Target: DUF4314 domain-containing protein, from a Planctomycetaceae bacterium.

Target sequence: MAKRKAKPSSGDRVVMRDGATMPEFDSLPIGGWSGMVMEVQGRGAAQKIILEWDAATLDKMPAEYQAHCESQGLFHGYACIPLDDVELGED

Starting binder, a minibinder of 77 residues: QSRVERLVENMSPERRRRFERWFRYLARRDLSEEEARRVLRQIVRTYRGDYPELSDEEIEELIEFFLEEVLELRAAQ

Structure prediction before any mutation:
Amino acid sequence: MAKRKAKPSSGDRVVMRDGATMPEFDSLPIGGWSGMVMEVQGRGAAQKIILEWDAATLDKMPAEYQAHCESQGLFHGYACIPLDDVELGED
Amino acid sequence: QSRVERLVENMSPERRRRFERWFRYLARRDLSEEEARRVLRQIVRTYRGDYPELSDEEIEELIEFFLEEVLELRAAQ
Repeated sequence: MAKRKAKPSSGDRVVMRDGATMPEFDSLPIGGWSGMVMEVQGRGAAQKIILEWDAATLDKMPAEYQAHCESQGLFHGYACIPLDDVELGED
Repeated sequence: QSRVERLVENMSPERRRRFERWFRYLARRDLSEEEARRVLRQIVRTYRGDYPELSDEEIEELIEFFLEEVLELRAAQ
């Protein structure tokens, strides 16, 4: 019997699923990147999370992506990711 | 005074707590003022549909209002 996946909520640690890519920087694989859910937004299939990347993810984050965020008026330490691309992580 | 100020004063309790949580988190982070502005922009843009009456310029004004709240909390630590 397949387990039902718990839905991430604010304060949960999460990991990006294999095959996930960074929205609006679509060549960048983010599988295995991890962080903390700050907020869940939207309804149904359009749900997204706002998350804060953890230190391990920041340490490996490509400088090219960081520069891209700056050019867009955004900060690379936070991201908005489709809920379907995340899994609850282990503490 | 402004439409942004009225919106902030009339914000629902749930939405107010959500943004206040963000302000406290950002005030404790080692972020520059510009970096904090960029995070706030990302957050507010995610909620853009909640403010259909605000122009894009007013959205930037809201971001600056929120940044002032973060900076005040930072200074009070």

The structures and effects described here are computed, not measured: they are likely, but no experiment has verified them.

## Trial 1: p.Gln42Arg

**Problem:** Residue 42 lies on the binder's helix 3. Would it be possible for you to tell me how predicted binding shifts, if at all, when p.Gln42Arg is made in the baseline, here the starting design?

**Solution:** It doesn't shift appreciably, according to the model, and the baseline stays as it is. Gln42 rests against the target's Leu74 and hydrogen-bonds to the backbone of its Tyr78. Arg42 gives up that hydrogen bond but forms a salt bridge with the target's Glu24, and it touches Leu74 and Ala79. The new charge pairing may roughly offset the lost hydrogen bond.

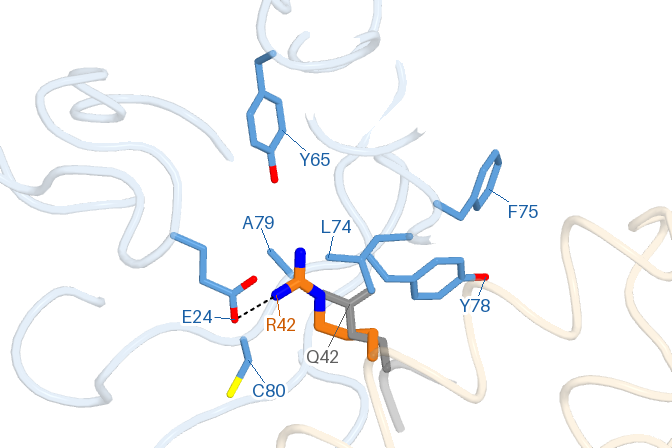
Close-up of p.Gln42Arg, with the old side chain gray, the new one orange and target residues, including Glu24, Leu74, Tyr78 and Ala79, blue. Here and below, any dashes link polar atoms that lie close in one sampled model; the text follows the consensus of the predictions, so the two can differ.

## Trial 2: p.Ile43Thr

**Problem:** The next position along helix 3 is 43. Would p.Ile43Thr strengthen how the binder is predicted to grip the target?

**Solution:** No, it is predicted to weaken the grip, so Ile43 stays. In the baseline, Ile43 has no lasting contact with the target, and the model finds no dependable placement for Thr43. The contacts therefore don't explain the loss. Threonine is more polar than isoleucine, which may suit this spot less well.

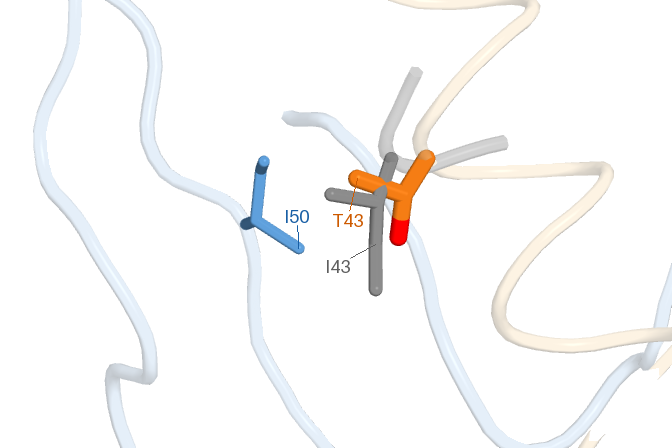
Close-up of p.Ile43Thr, with the target's Ile50 drawn.

## Trial 3: p.Arg38Leu

**Problem:** Arg38 sits near the start of helix 3. Describe how the p.Arg38Leu variant is predicted to bind the target compared with the baseline.

**Solution:** It is expected to bind more weakly than the baseline, which is kept. Arg38 lies against four target residues: Glu70, Gly73, Leu74 and Phe75. Leu38 has no trustworthy modelled position, so its own contacts can't be read. Leucine is shorter and uncharged, and probably can't cover the same mixed surface, which includes the acidic Glu70.

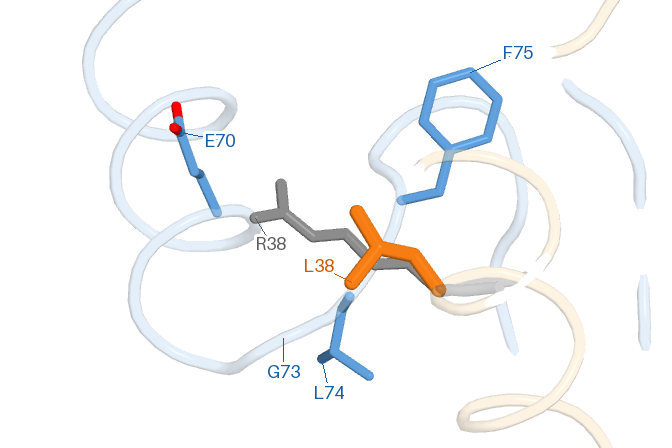
Close-up of p.Arg38Leu, with the target's Glu70, Gly73, Leu74 and Phe75 drawn.

## Trial 4: p.Trp22Tyr

**Problem:** Trp22 is on the binder's helix 2. Does p.Trp22Tyr weaken the predicted interaction between the binder and the target?

**Solution:** Yes, the model predicts a weaker interaction, and Trp22 is retained. Trp22 nestles against the target's Met38 and Ile50 and hydrogen-bonds to its Glu39. The pose of the variant is too uncertain to show what Tyr22 does instead. Tyrosine is also aromatic and polar, but smaller, so it likely fills less of the space beside Met38 and Ile50.

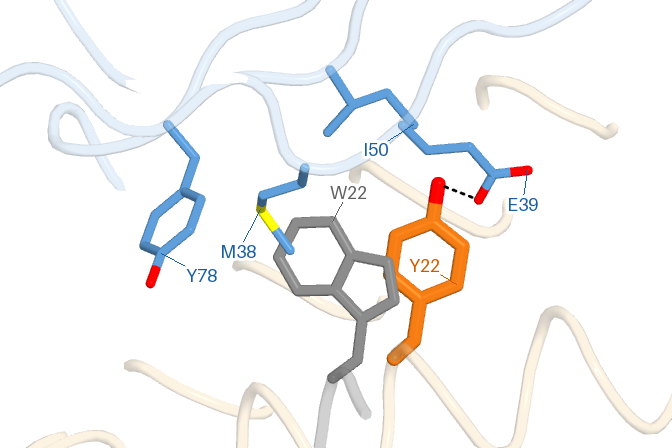
Close-up of p.Trp22Tyr, with the target's Met38, Glu39, Ile50 and Tyr78 drawn.

## Trial 5: p.Arg29Met

**Problem:** Arg29 is in the loop between helices 2 and 3. Would p.Arg29Met be a predicted gain or a loss for binding to the target?

**Solution:** A loss, by the model's estimate, so the baseline is unchanged. Arg29 forms a salt bridge with the target's Glu52. Methionine carries no charge and can't form one, which probably accounts for at least part of the drop. Where Met29 would settle is left unclear by the prediction.

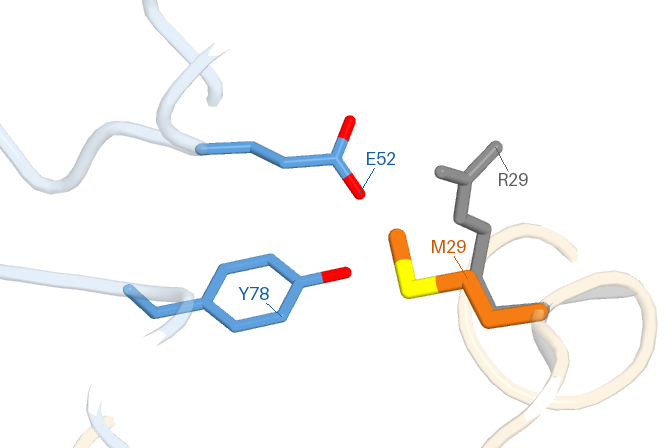
Close-up of p.Arg29Met, the variant laid onto the earlier design's pose, with the target's Glu52 and Tyr78 drawn.

## Trial 6: p.Val39Leu

**Problem:** Val39 is on helix 3. Would it be possible for you to tell me how predicted binding shifts, if at all, with the p.Val39Leu variant?

**Solution:** It shifts downward in the prediction, and Val39 remains. Val39 touches the target's Phe75 and Tyr78. No firm placement emerges for Leu39. Both side chains are hydrophobic, so the difference is mainly one of size and shape; the larger leucine may simply fit less well here.

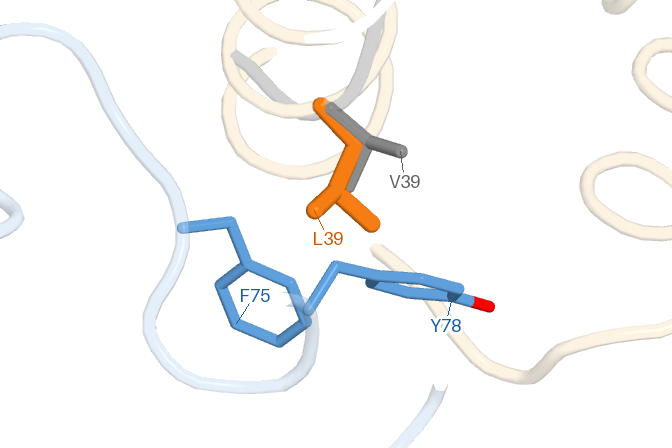
Close-up of p.Val39Leu, the variant laid onto the earlier design's pose, with the target's Phe75 and Tyr78 drawn.

## Trial 7: p.Gln42Ser

**Problem:** Back at position 42, the baseline still has its original glutamine. Would p.Gln42Ser strengthen the binder's predicted grip on the target?

**Solution:** No, the grip is predicted to weaken, and Gln42 is kept. The contacts at stake are those with the target's Leu74 and the backbone of its Tyr78. Serine is polar too, but shorter, so it may not reach them. That remains a guess, because the variant's pose is unreliable.

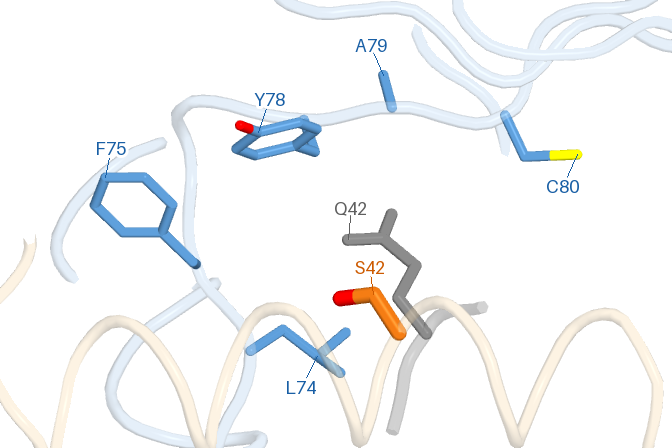
Close-up of p.Gln42Ser, with target residues including Leu74, Phe75, Tyr78 and Ala79 drawn.

## Trial 8: p.Arg29Pro

**Problem:** Position 29, in the loop, receives another replacement. Describe how the p.Arg29Pro variant is predicted to bind compared with the baseline, which still has Arg29.

**Solution:** It is predicted to bind much more weakly than the baseline, which stands. As with methionine, the salt bridge to the target's Glu52 can't form without the arginine's charge. Proline also restricts the backbone, which may add to the damage, though the model offers no solid pose to confirm this.

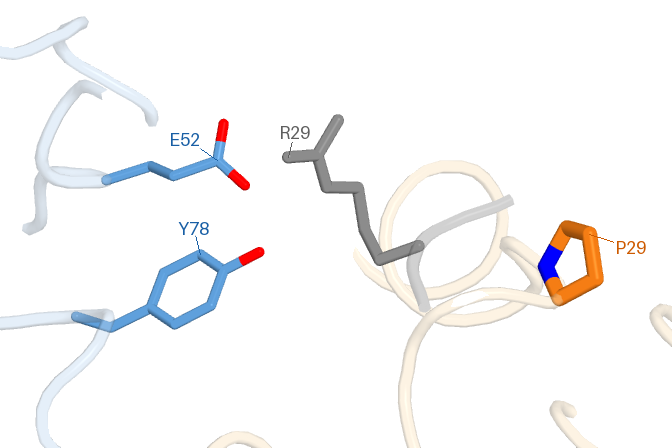
Close-up of p.Arg29Pro, the variant laid onto the earlier design's pose, with the target's Glu52 and Tyr78 drawn.

## Trial 9: p.Arg45Phe

**Problem:** Arg45 lies on helix 3. Does p.Arg45Phe weaken the predicted interaction between the binder and the target?

**Solution:** Yes, the interaction is predicted to be weaker, and Arg45 stays. Arg45 makes only a slight contact with the target's Gln72, so the visible contacts do little to explain the loss. Phe45 can't be placed with confidence. The replacement swaps a charged side chain for a hydrophobic one, which may be unfavorable beside a polar glutamine.

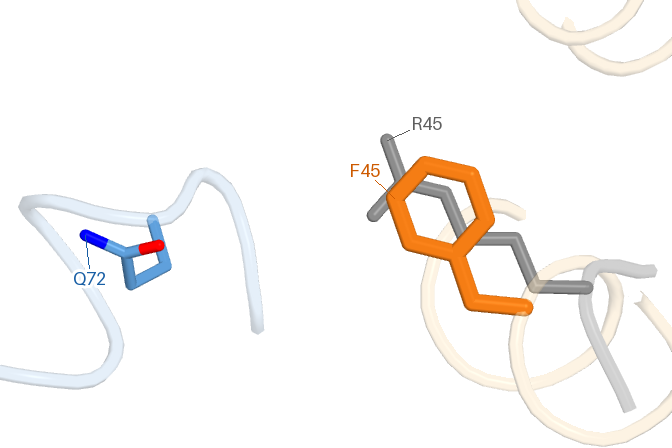
Close-up of p.Arg45Phe, with the target's Gln72 drawn.

## Trial 10: p.Arg18Gly

**Problem:** Arg18 is on helix 2. Would p.Arg18Gly be a predicted gain or a loss for binding to the target?

**Solution:** A gain, the model predicts, so Gly18 is carried forward into a new baseline. Yet Arg18 touches the target's Glu39 and forms a salt bridge with it, while Gly18 has no lasting contact. Elsewhere, the binder's Thr46 gains a hydrogen bond to the target's Gln41. That may help, but the contacts don't clearly explain why losing a salt bridge pays off.

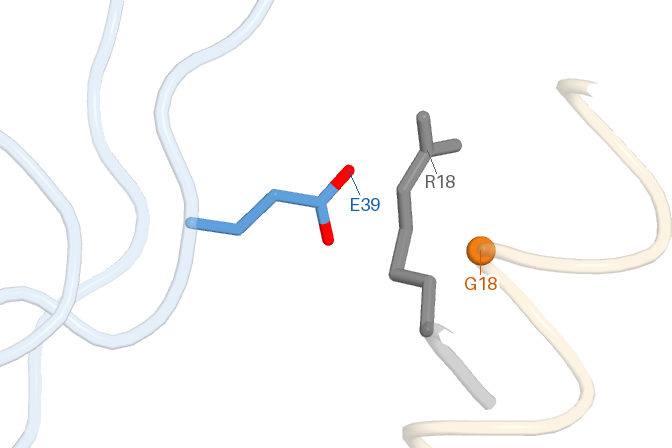
Close-up of p.Arg18Gly, with the target's Glu39 drawn.

## Trial 11: p.Phe19Leu

**Problem:** Phe19 is next to the new Gly18 on helix 2. Would it be possible for you to tell me how predicted binding shifts, if at all, with the p.Phe19Leu variant?

**Solution:** It shifts downward, according to the prediction, and Phe19 is kept. Phe19 has no lasting contact with the target, so nothing at the interface explains the result. Leucine is smaller and not aromatic; the effect may arise within the binder itself, but the uncertain pose can't settle that.

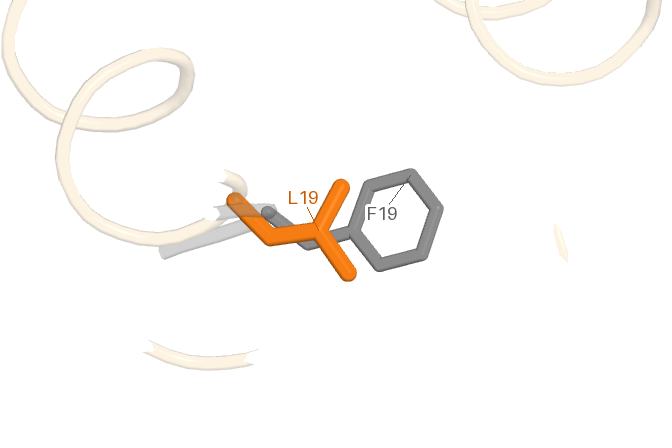
Close-up of p.Phe19Leu, with no target residue close enough to be drawn.

## Trial 12: p.Tyr47Leu

**Problem:** Tyr47 is on helix 3. Would p.Tyr47Leu strengthen how the binder is predicted to grip the target?

**Solution:** No, it is predicted to weaken the grip severely, and Tyr47 remains. In the current baseline, Tyr47 hydrogen-bonds to the target's Glu39 and lies against its Gln41. Leucine has neither the aromatic ring nor a polar group to form that hydrogen bond, which likely matters beside two polar residues. Its modelled position is not dependable.

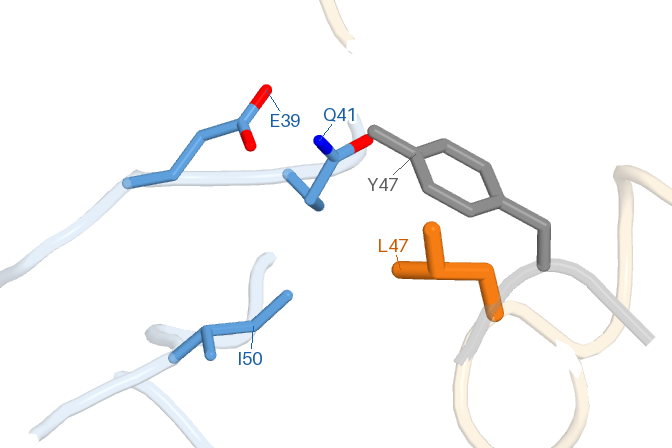
Close-up of p.Tyr47Leu, with the target's Glu39, Gln41 and Ile50 drawn.

## Trial 13: p.Arg41Ala

**Problem:** Arg41 is also on helix 3. Describe how the p.Arg41Ala variant is predicted to bind the target compared with the baseline.

**Solution:** It is predicted to bind far more weakly than the baseline, so Arg41 stays. The arginine's side chain hydrogen-bonds to the backbone of the target's Gly73 and rests against Leu74. Alanine's small, nonpolar side chain can't make that hydrogen bond, a probable contributor to the loss. The model gives no clear picture of what replaces it.

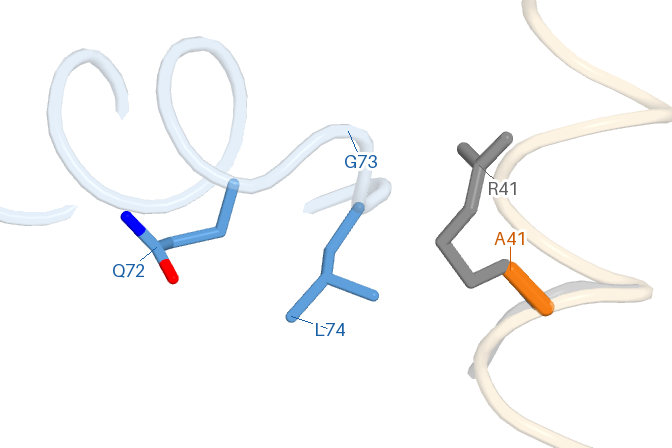
Close-up of p.Arg41Ala, the variant laid onto the earlier design's pose, with the target's Gln72, Gly73 and Leu74 drawn.

## Trial 14: p.Gln42Gly

**Problem:** Position 42 is changed again, now in the baseline that carries Gly18. Does p.Gln42Gly weaken the predicted interaction between the binder and the target?

**Solution:** No, the interaction is predicted to tighten by a large margin, and Gly42 joins Gly18 in the new baseline. Gln42 touches the target's Leu74 and Tyr78 and hydrogen-bonds to the backbone of Tyr78; Gly42 keeps only a faint contact with Leu74. The contacts don't explain the gain. Small size alone isn't an adequate reason either, since serine is predicted to do worse than glutamine here, though that was tested with Arg18 present.

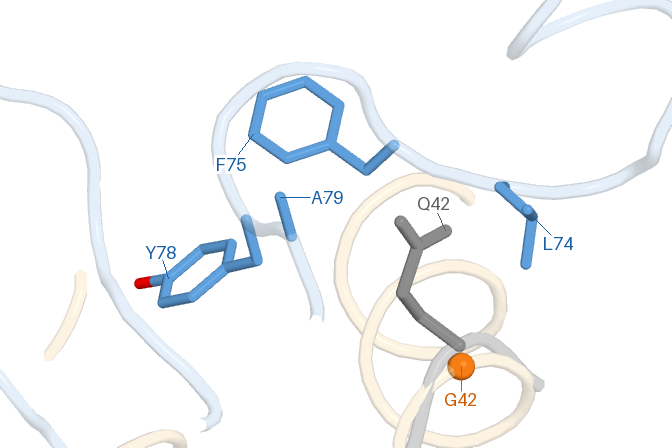
Close-up of p.Gln42Gly, with the target's Leu74, Phe75, Tyr78 and Ala79 drawn.

## Trial 15: p.Thr46Ser

**Problem:** Thr46 is on helix 3. Would p.Thr46Ser be a predicted gain or a loss for binding to the target?

**Solution:** Neither one, by the model's reckoning, and the baseline keeps Thr46. Thr46 hydrogen-bonds to the target's Gln41 and touches Ile50 and Cys80. Ser46 keeps the hydrogen bond to Gln41, and its backbone forms another to the target's Lys48, but the contacts with Ile50 and Cys80 go. The shared polar character probably helps to keep the two close.

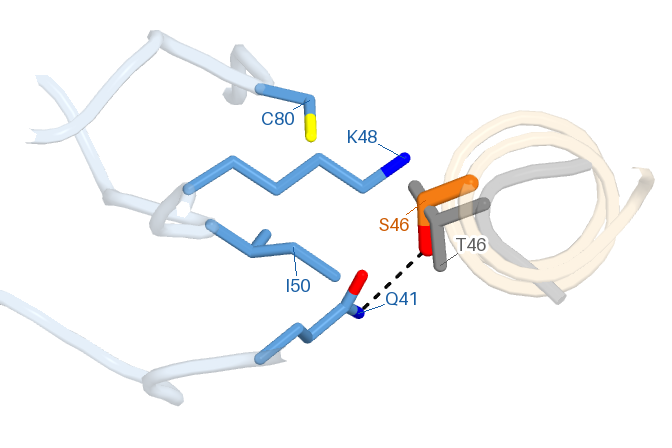
Close-up of p.Thr46Ser, with the target's Gln41, Lys48, Ile50 and Cys80 drawn.

## Trial 16: p.Tyr47Asn

**Problem:** Position 47 receives a second replacement. Would it be possible for you to tell me how predicted binding shifts, if at all, with the p.Tyr47Asn variant?

**Solution:** It shifts sharply downward in the prediction, and Tyr47 stays. The hydrogen bond to the target's Glu39 disappears, and Asn47 only grazes Gln41. Other binder residues change too: Trp22 gains contact with the target's Glu39, but Arg41 loses Leu74, and Thr46 loses both its hydrogen bond to Gln41 and its contact with Ile50. Asparagine is polar but smaller and not aromatic, so polarity alone seems not to be enough here.

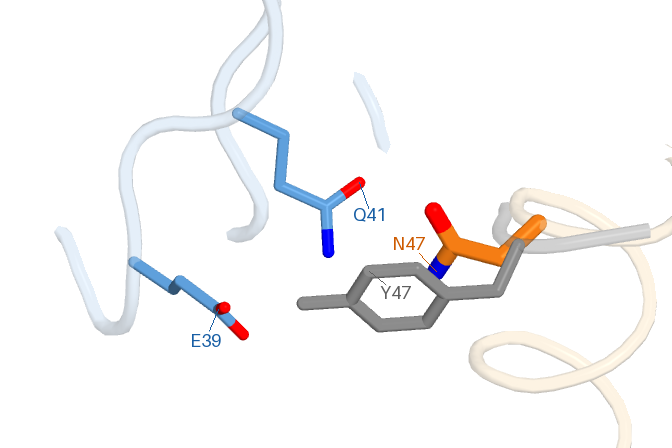
Close-up of p.Tyr47Asn, with the target's Glu39 and Gln41 drawn.

## The final design

The best design overall is the baseline left after the last trial. It differs from the starting binder by p.Arg18Gly and p.Gln42Gly, and its predicted binding is far stronger.

Final binder: QSRVERLVENMSPERRRGFERWFRYLARRDLSEEEARRVLRGIVRTYRGDYPELSDEEIEELIEFFLEEVLELRAAQ

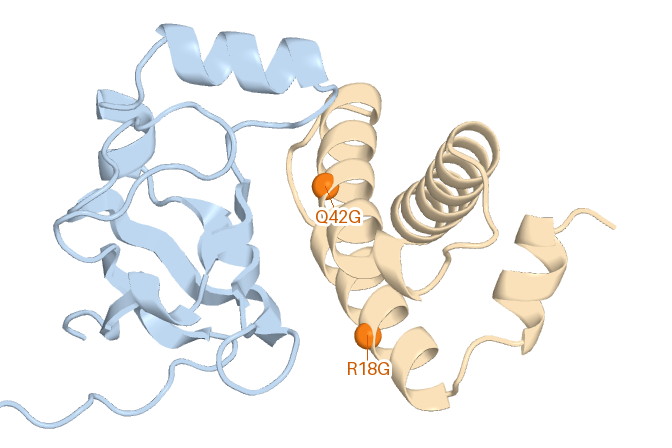
The whole final complex, with the target pale blue, the binder pale orange and the side chains that differ from the start shown as orange spheres.

## What this target wants from a binder

The predictions favor a binder that meets the target's mixed surface with both hydrophobic and polar side chains. On helix 2, a large aromatic at 22 is favored: tryptophan touches the target's Met38 and Ile50 and hydrogen-bonds to Glu39. On helix 3, tyrosine at 47 appears especially important, because neither leucine nor asparagine replaces its combination of ring and polar group beside Glu39 and Gln41.

Long, basic side chains are favored at 38 and 41, near the target's Gly73 and Leu74, and arginine also does better than phenylalanine at 45. Valine suits 39, against Phe75 and Tyr78, better than leucine does. At 46, a small side chain with a hydroxyl group seems sufficient. Isoleucine at 43 and phenylalanine at 19 are also worth keeping, although their trials leave the reason open.

Glycine is favored at 18 and, more strongly, at 42, without a clear explanation from the contacts. It shouldn't be read as a general rule for small residues. Arginine at 29 is favored over methionine and especially proline, but those tests came before either glycine was introduced, and its salt bridge to Glu52 is not among the final design's predicted contacts. The main things to avoid are trimming Arg41, replacing Tyr47 and putting proline at 29.